Student: The target is a DUF4142 domain-containing protein from Microvirga: MHLRRLLIMALVLGATVPGLTQNVRAQGQGGSGEAGQTRQIAPEEFLRLAYSSATLQGQAAQLAAGRETRPEVKSYAATAAEFRLGHLQRIEAFAKERNLPLPSVKEFEHQVIIENLEPLDYLALSRRYAEIQLQALGQEIGIYQAASRSSSAEIKGFAEQVLPELQRQQEGAQKMYEAVKP

The starting design is a 68-residue minibinder: DIDLENLNKEERIEALEELIEIMREVKKEGDEELRKKLLPYAYKFLGFANLYDSEEVKSKVRELMKIA

Predicted structure:
Amino acid sequence: MHLRRLLIMALVLGATVPGLTQNVRAQGQGGSGEAGQTRQIAPEEFLRLAYSSATLQGQAAQLAAGRETRPEVKSYAATAAEFRLGHLQRIEAFAKERNLPLPSVKEFEHQVIIENLEPLDYLALSRRYAEIQLQALGQEIGIYQAASRSSSAEIKGFAEQVLPELQRQQEGAQKMYEAVKP
Amino acid sequence: DIDLENLNKEERIEALEELIEIMREVKKEGDEELRKKLLPYAYKFLGFANLYDSEEVKSKVRELMKIA
Repeated sequence: MHLRRLLIMALVLGATVPGLTQNVRAQGQGGSGEAGQTRQIAPEEFLRLAYSSATLQGQAAQLAAGRETRPEVKSYAATAAEFRLGHLQRIEAFAKERNLPLPSVKEFEHQVIIENLEPLDYLALSRRYAEIQLQALGQEIGIYQAASRSSSAEIKGFAEQVLPELQRQQEGAQKMYEAVKP
Repeated sequence: DIDLENLNKEERIEALEELIEIMREVKKEGDEELRKKLLPYAYKFLGFANLYDSEEVKSKVRELMKIA
């Protein structure tokens, strides 16, 4: 290991990597999603984050399915694109029935993720899409887990129906990632 | 164990600039294992900036994610 790499690891982490890794899920959910164990997510906040996440995922899936990508990515992305079309329609119907607003723009975080994918091709696109799926689905599932524990029966019920579908998407994403990782 | 909430804006900018430089070198050398270890921190900066930071910090985060 080069001295420069030792310095990089020390500088990036004053924090220990194992301790940070173990606590990141609890604190990381407080970043863009609500912490699942102790906080109530408001219906409007849930819908904002859920719609932005589903929009990101639909756009990413169409990009990966529509370009030359590894077969494992193209197959996953085609299925994910169809899922997200239906998923977005369900979010839109849910919000309309309750006169709740939906955002017209994605979260900044999701805009940046799409910007990262757009200039890539073939192997770089395949790998980055798969990597993003693991990160983005983890955050998305956290949002739905928080909603499934909500005192609002409406978002709780919606989240309980969607959550198993996201978990299936996550299982597929893990297999896709293993197939294309360097 | 360091939380971004415990840093002020200037400290977050400095940490972000350091991570940008580190990520550039890691990508240039092709050190995929170290890149994977650093990537969670890049996403942590991105999520924090989404909720709390000004456009100056968001511009730096956009640069970081472009090179990651």

How does it sit?

Tutor: All structures and binding effects here are inferred by computation, not observed. The binder has three helices. On the first, Ile22 meets target Ile8, while Glu25 and Glu29 pair with target Arg4 and Arg5. On the second, Arg35 and Leu39 engage target Glu131, Tyr43 rests on target Gln135, and Leu46 lies against target Phe108, Glu109 and Val112. On the third, Arg62 pairs with target Glu115 and Met65 covers target Val112.

Student: With that as the parent, what does the mutant E29Q+Y43T do?

Tutor: It is predicted to weaken binding greatly. Glutamine lacks the charge that paired with target Arg5, and threonine lacks the ring that met target Gln135. No reliable pose emerges, so either loss could be responsible.

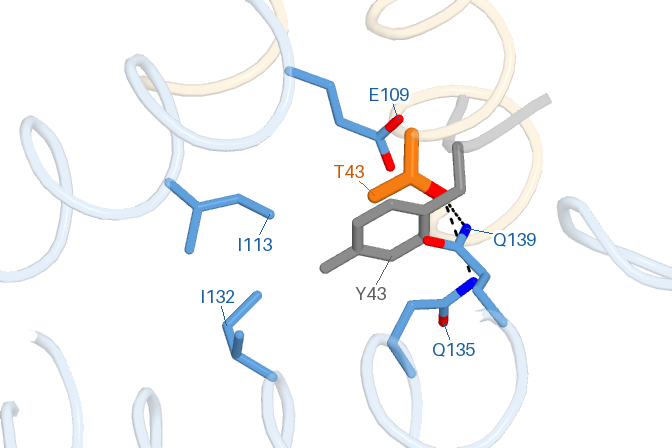
Y43T near target Ile132 and Gln135, with the old side chain gray, the new one orange and target residues blue. These views use one predicted model apiece and draw its polar contacts as dashes; only those that persist from model to model count as bonds in the text.

Student: What about D1S+V57I?

Tutor: Predicted affinity is higher, and this becomes the parent. The binder's first residue still only grazes target Gly14, and position 57, in helix 3, has no lasting target contact either way. The pose shifts and binder Asn50 loses its hydrogen bond and packing with target Phe108, so the contacts don't explain the gain.

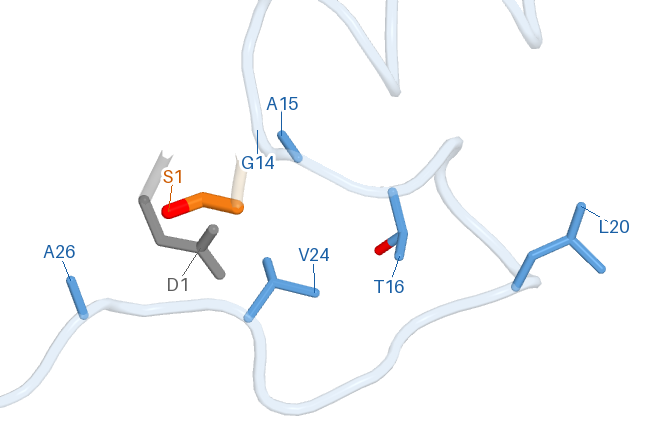
D1S near target Gly14, Ala15 and Thr16.

Student: And E29M+Y43Q?

Tutor: This is expected to hurt badly, and its placement is uncertain. Binder Glu29 has no stable partner in this parent, which casts suspicion on losing the tyrosine ring against target Gln135, though neither mutation is isolated.

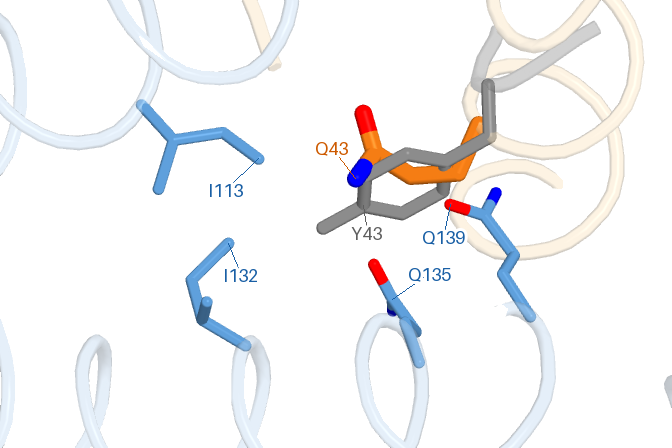
Y43Q with target Ile132, Gln135 and Gln139.

Student: How does Y41M+K66L fare?

Tutor: The modelled interaction gets weaker. In helix 2, Tyr41 leans on target Leu13, whereas methionine meets target Ala15 in a shifted pose, perhaps burying less hydrophobic surface. Binder position 66 only brushes target Asn116 with either side chain.

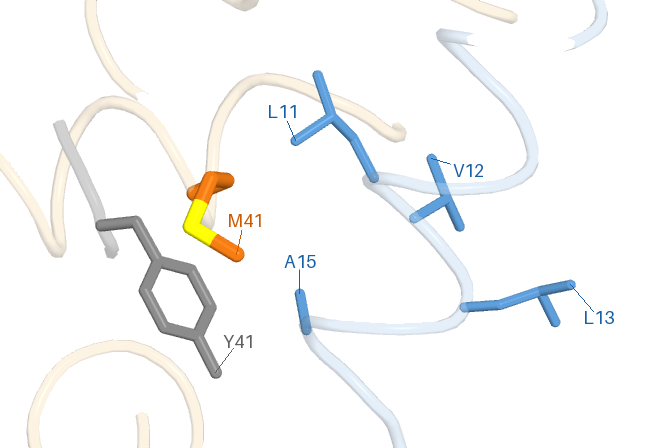
Y41M beside target Leu13 and Ala15.

Student: What happens with L34M+A68L?

Tutor: Predicted affinity is far lower, with no dependable pose. In the parent, Leu34 in helix 2 contacts target Met9, and the backbone of terminal Ala68 hydrogen-bonds to target Arg128. A more flexible methionine or a bulkier terminus might disturb those fits.

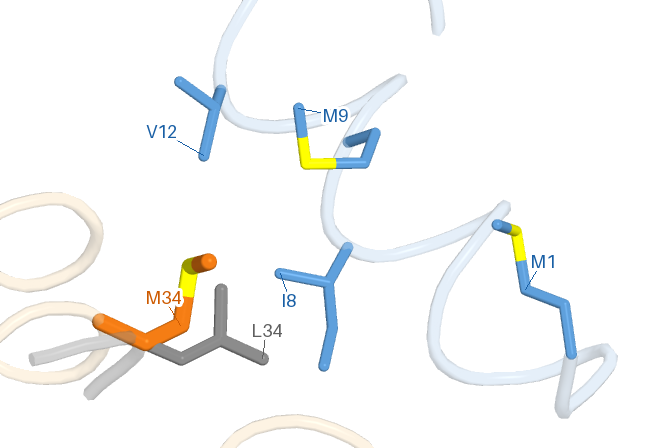
L34M among target Ile8, Met9 and Val12.

Student: And E21I+L38E?

Tutor: It is predicted to be strongly deleterious. Binder position 21 loses a faint contact with target Arg5, and as the pose moves, binder Glu25 loses the salt bridge it makes to that arginine in this parent. Binder Leu38 has no persistent target contact here, but glutamate brings a charge near the nonpolar target Met9, which is plausibly costly.

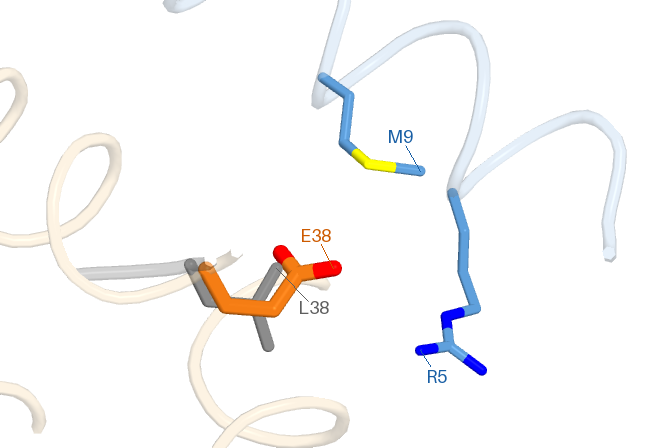
L38E near target Arg5 and Met9, with the old binder laid onto the new pose.

Student: What does S1D+N50G do?

Tutor: It is predicted to be neutral, so the parent stays. Binder Asp1 skims target Leu11 and Gly14, and loop position 50 skims target Phe108 with or without a side chain. Such light contacts seem to contribute little.

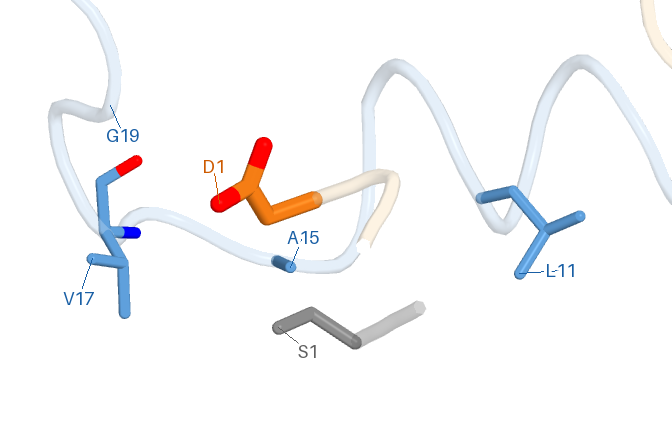
S1D near target Leu11 and Ala15, with the old binder laid onto the new pose.

Student: How about L38M+R62K?

Tutor: That is expected to hurt. Binder Lys62 keeps contact with target Phe108 and adds Val112, but lacks arginine's salt bridge to target Glu115. Arginine's reach and broad charged tip may matter beyond charge alone. Binder Met38 only grazes target Ile8 and Leu11.

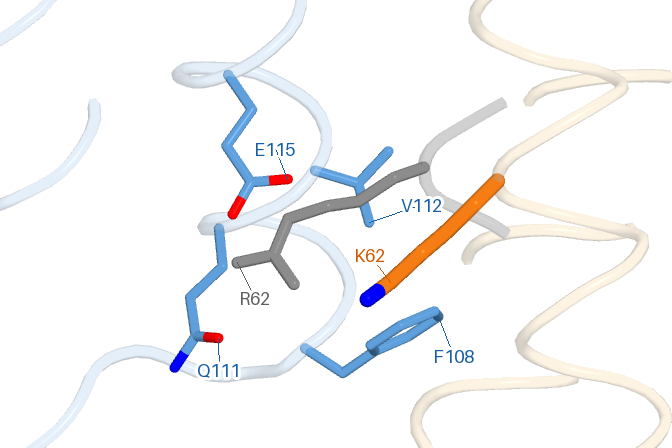
R62K with target Phe108, Val112 and Glu115.

Student: And I2M+L46G?

Tutor: The modelled interaction gets much weaker. Binder Leu46 nestles among target Phe108, Glu109, Val112 and Ile113, while glycine keeps only a trace of contact with Glu109. Emptying that largely hydrophobic patch, and perhaps loosening helix 2, is the likelier cause, although binder position 2 also moves from target Leu11 to Val12.

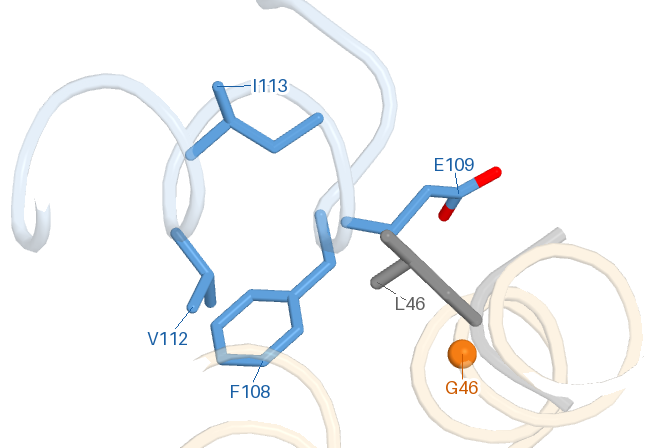
L46G against target Phe108, Glu109, Val112 and Ile113.

Student: What about R62L+M65R?

Tutor: It is predicted to weaken binding sharply, and no trustworthy pose results. Leucine cannot form the salt bridge to target Glu115, and arginine puts a charge where methionine covered target Val112. Either could undermine helix 3's contribution.

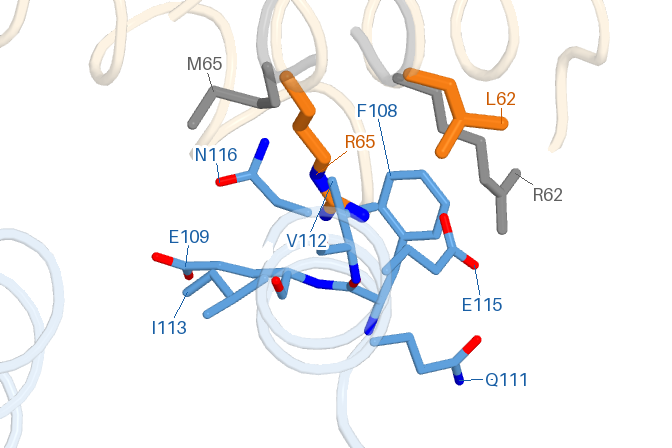
R62L+M65R near target Phe108, Val112 and Glu115, with the mutant laid onto the parent's pose.

Student: And S1D+K44E?

Tutor: Predicted affinity is about the same, and the parent is kept. Binder position 44, in helix 2, holds no target contact with either charge, and Asp1 holds none either. Binder Glu25 loses its bridge to target Arg5, suggesting that this pair is dispensable.

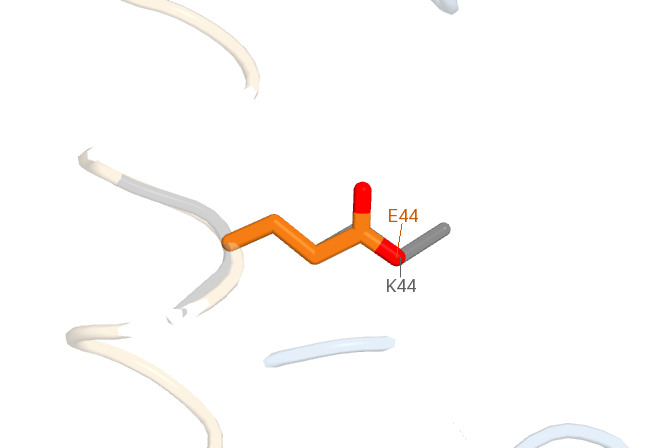
K44E, with the old binder laid onto the new pose and no target residue close enough to draw.

Student: How does E32V+Y43L do?

Tutor: It is predicted to be deleterious. Valine removes a possible repulsion between binder Glu32 and target Glu131, while binder Leu43 meets target Ile132 instead of Gln135. That again fits a preference for tyrosine at 43, although each replacement comes with a second mutation.

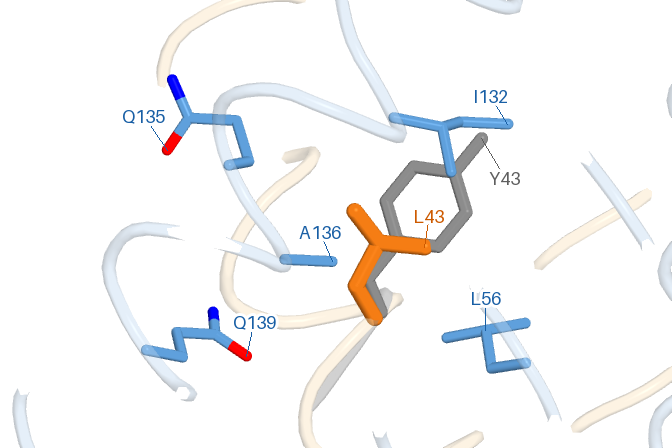
Y43L near target Ile132 and Gln135, with the old binder laid onto the new pose.

Student: What about L39I+F48N?

Tutor: This is predicted to strengthen binding and becomes the parent. Binder Ile39 lies against target Glu131 as leucine did, and position 48, also in helix 2, has no regular target contact before or after. The gain may come from the shifted pose: binder Tyr43 now hydrogen-bonds to Glu131, binder Glu32 no longer crowds that like charge, and binder Leu51 reaches target Phe108. Neither mutation can take sole credit.

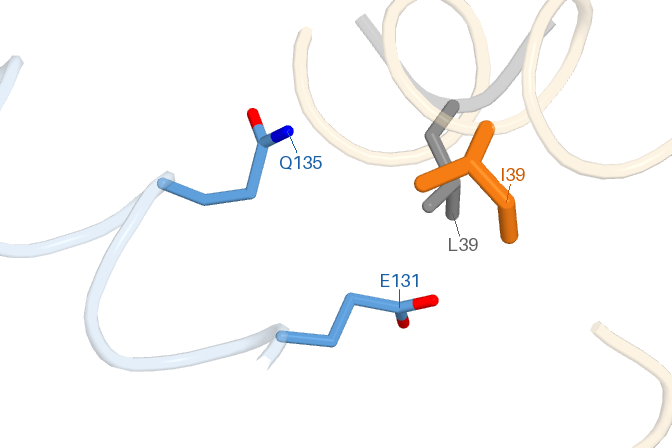
L39I beside target Glu131 and Gln135.

Student: And I2L+N6G?

Tutor: The modelled interaction is essentially unchanged, so the parent stays. In the binder's opening loop, Leu2 gains contact with target Leu11 and Gly6 brushes target Gln27. Binder Tyr41 also picks up target Val12, so added contacts need not bring a benefit.

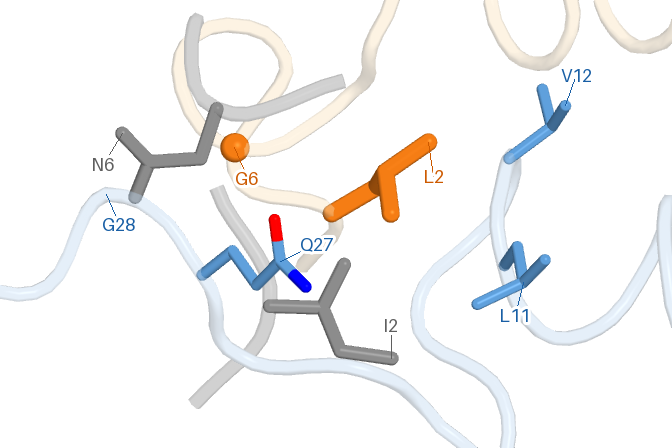
I2L+N6G near target Leu11 and Gln27, with the old binder laid onto the new pose.

Student: What does N6G+K36A do?

Tutor: It is expected to help, and both mutations are carried forward. Alanine in helix 2 drops lysine's glancing contacts with target Tyr177 and Lys181, possibly easing repulsion between the lysines. Binder Gly6 has no settled partner, and binder Asp31 gains a salt bridge to target Arg5 as the pose adjusts. N6G is neutral alongside I2L, which hints at K36A without isolating it.

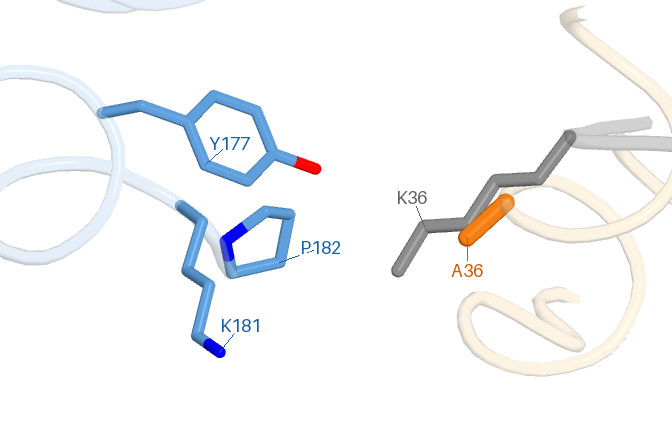
K36A with target Tyr177, Lys181 and Pro182.

Student: And I39R+F45Y?

Tutor: Predicted affinity is lower. Binder Arg39 forms a salt bridge to target Glu131 but sits near the positive target Arg128, and binder Arg35 loses its own bridge to Glu131, so the new pair may merely displace an old one. Binder Glu32 and Leu46 also part from target Pro182 and Ile113, respectively. Binder position 45 makes no consistent target contact with either ring.

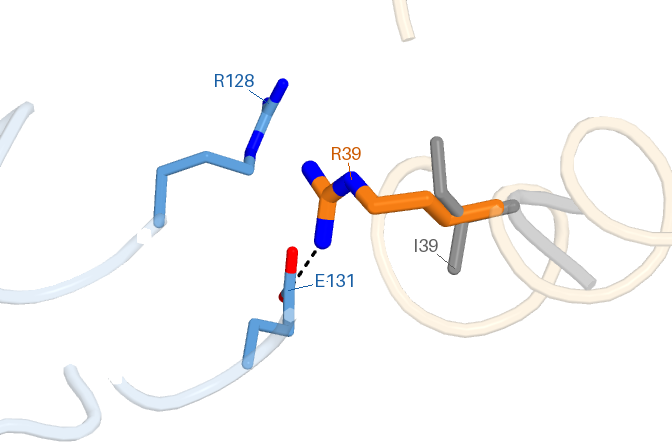
I39R near target Arg128 and Glu131.

Student: Which design comes out best overall?

Tutor: The one carrying D1S+N6G+K36A+L39I+F48N+V57I, with a confidently modelled interface and far higher predicted affinity than the start: SIDLEGLNKEERIEALEELIEIMREVKKEGDEELRAKLIPYAYKFLGNANLYDSEEIKSKVRELMKIA

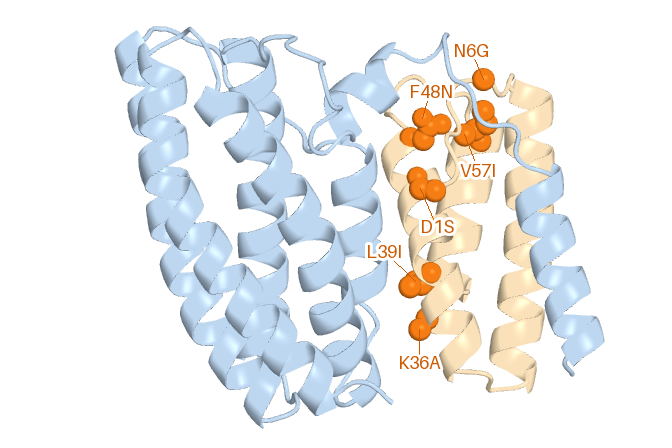
The final complex, with the target pale blue, the binder pale orange and side chains that differ from the start as orange spheres.

Student: So what does this target want from a binder?

Tutor: The predictions favor nonpolar cover for target Phe108, Val112 and Ile113. Binder Leu46 and Met65 supply it, with Ala49, Leu51, Lys58 and Val61 gathered around the phenylalanine. Binder Ile22 covers another hydrophobic patch at target Ile8 and Val12.

Around these, they favor arginine at binder 62 for target Glu115, tyrosine at 43 for target Glu131 and Gln135, and arginine at 35 with an aliphatic residue at 39 for target Glu131. Binder Asp31 offers an acidic partner to target Arg5, and tyrosine appears preferable to methionine at binder 41.

They disfavor stripping binder Leu46, replacing Tyr43 or Arg62, and introducing glutamate at 38 or arginine at 39 or 65, as well as the pair L34M+A68L. Because the mutations come in pairs, each single-position preference is an inference. The predicted gains come with conservative or peripheral changes that leave the central side chains in place.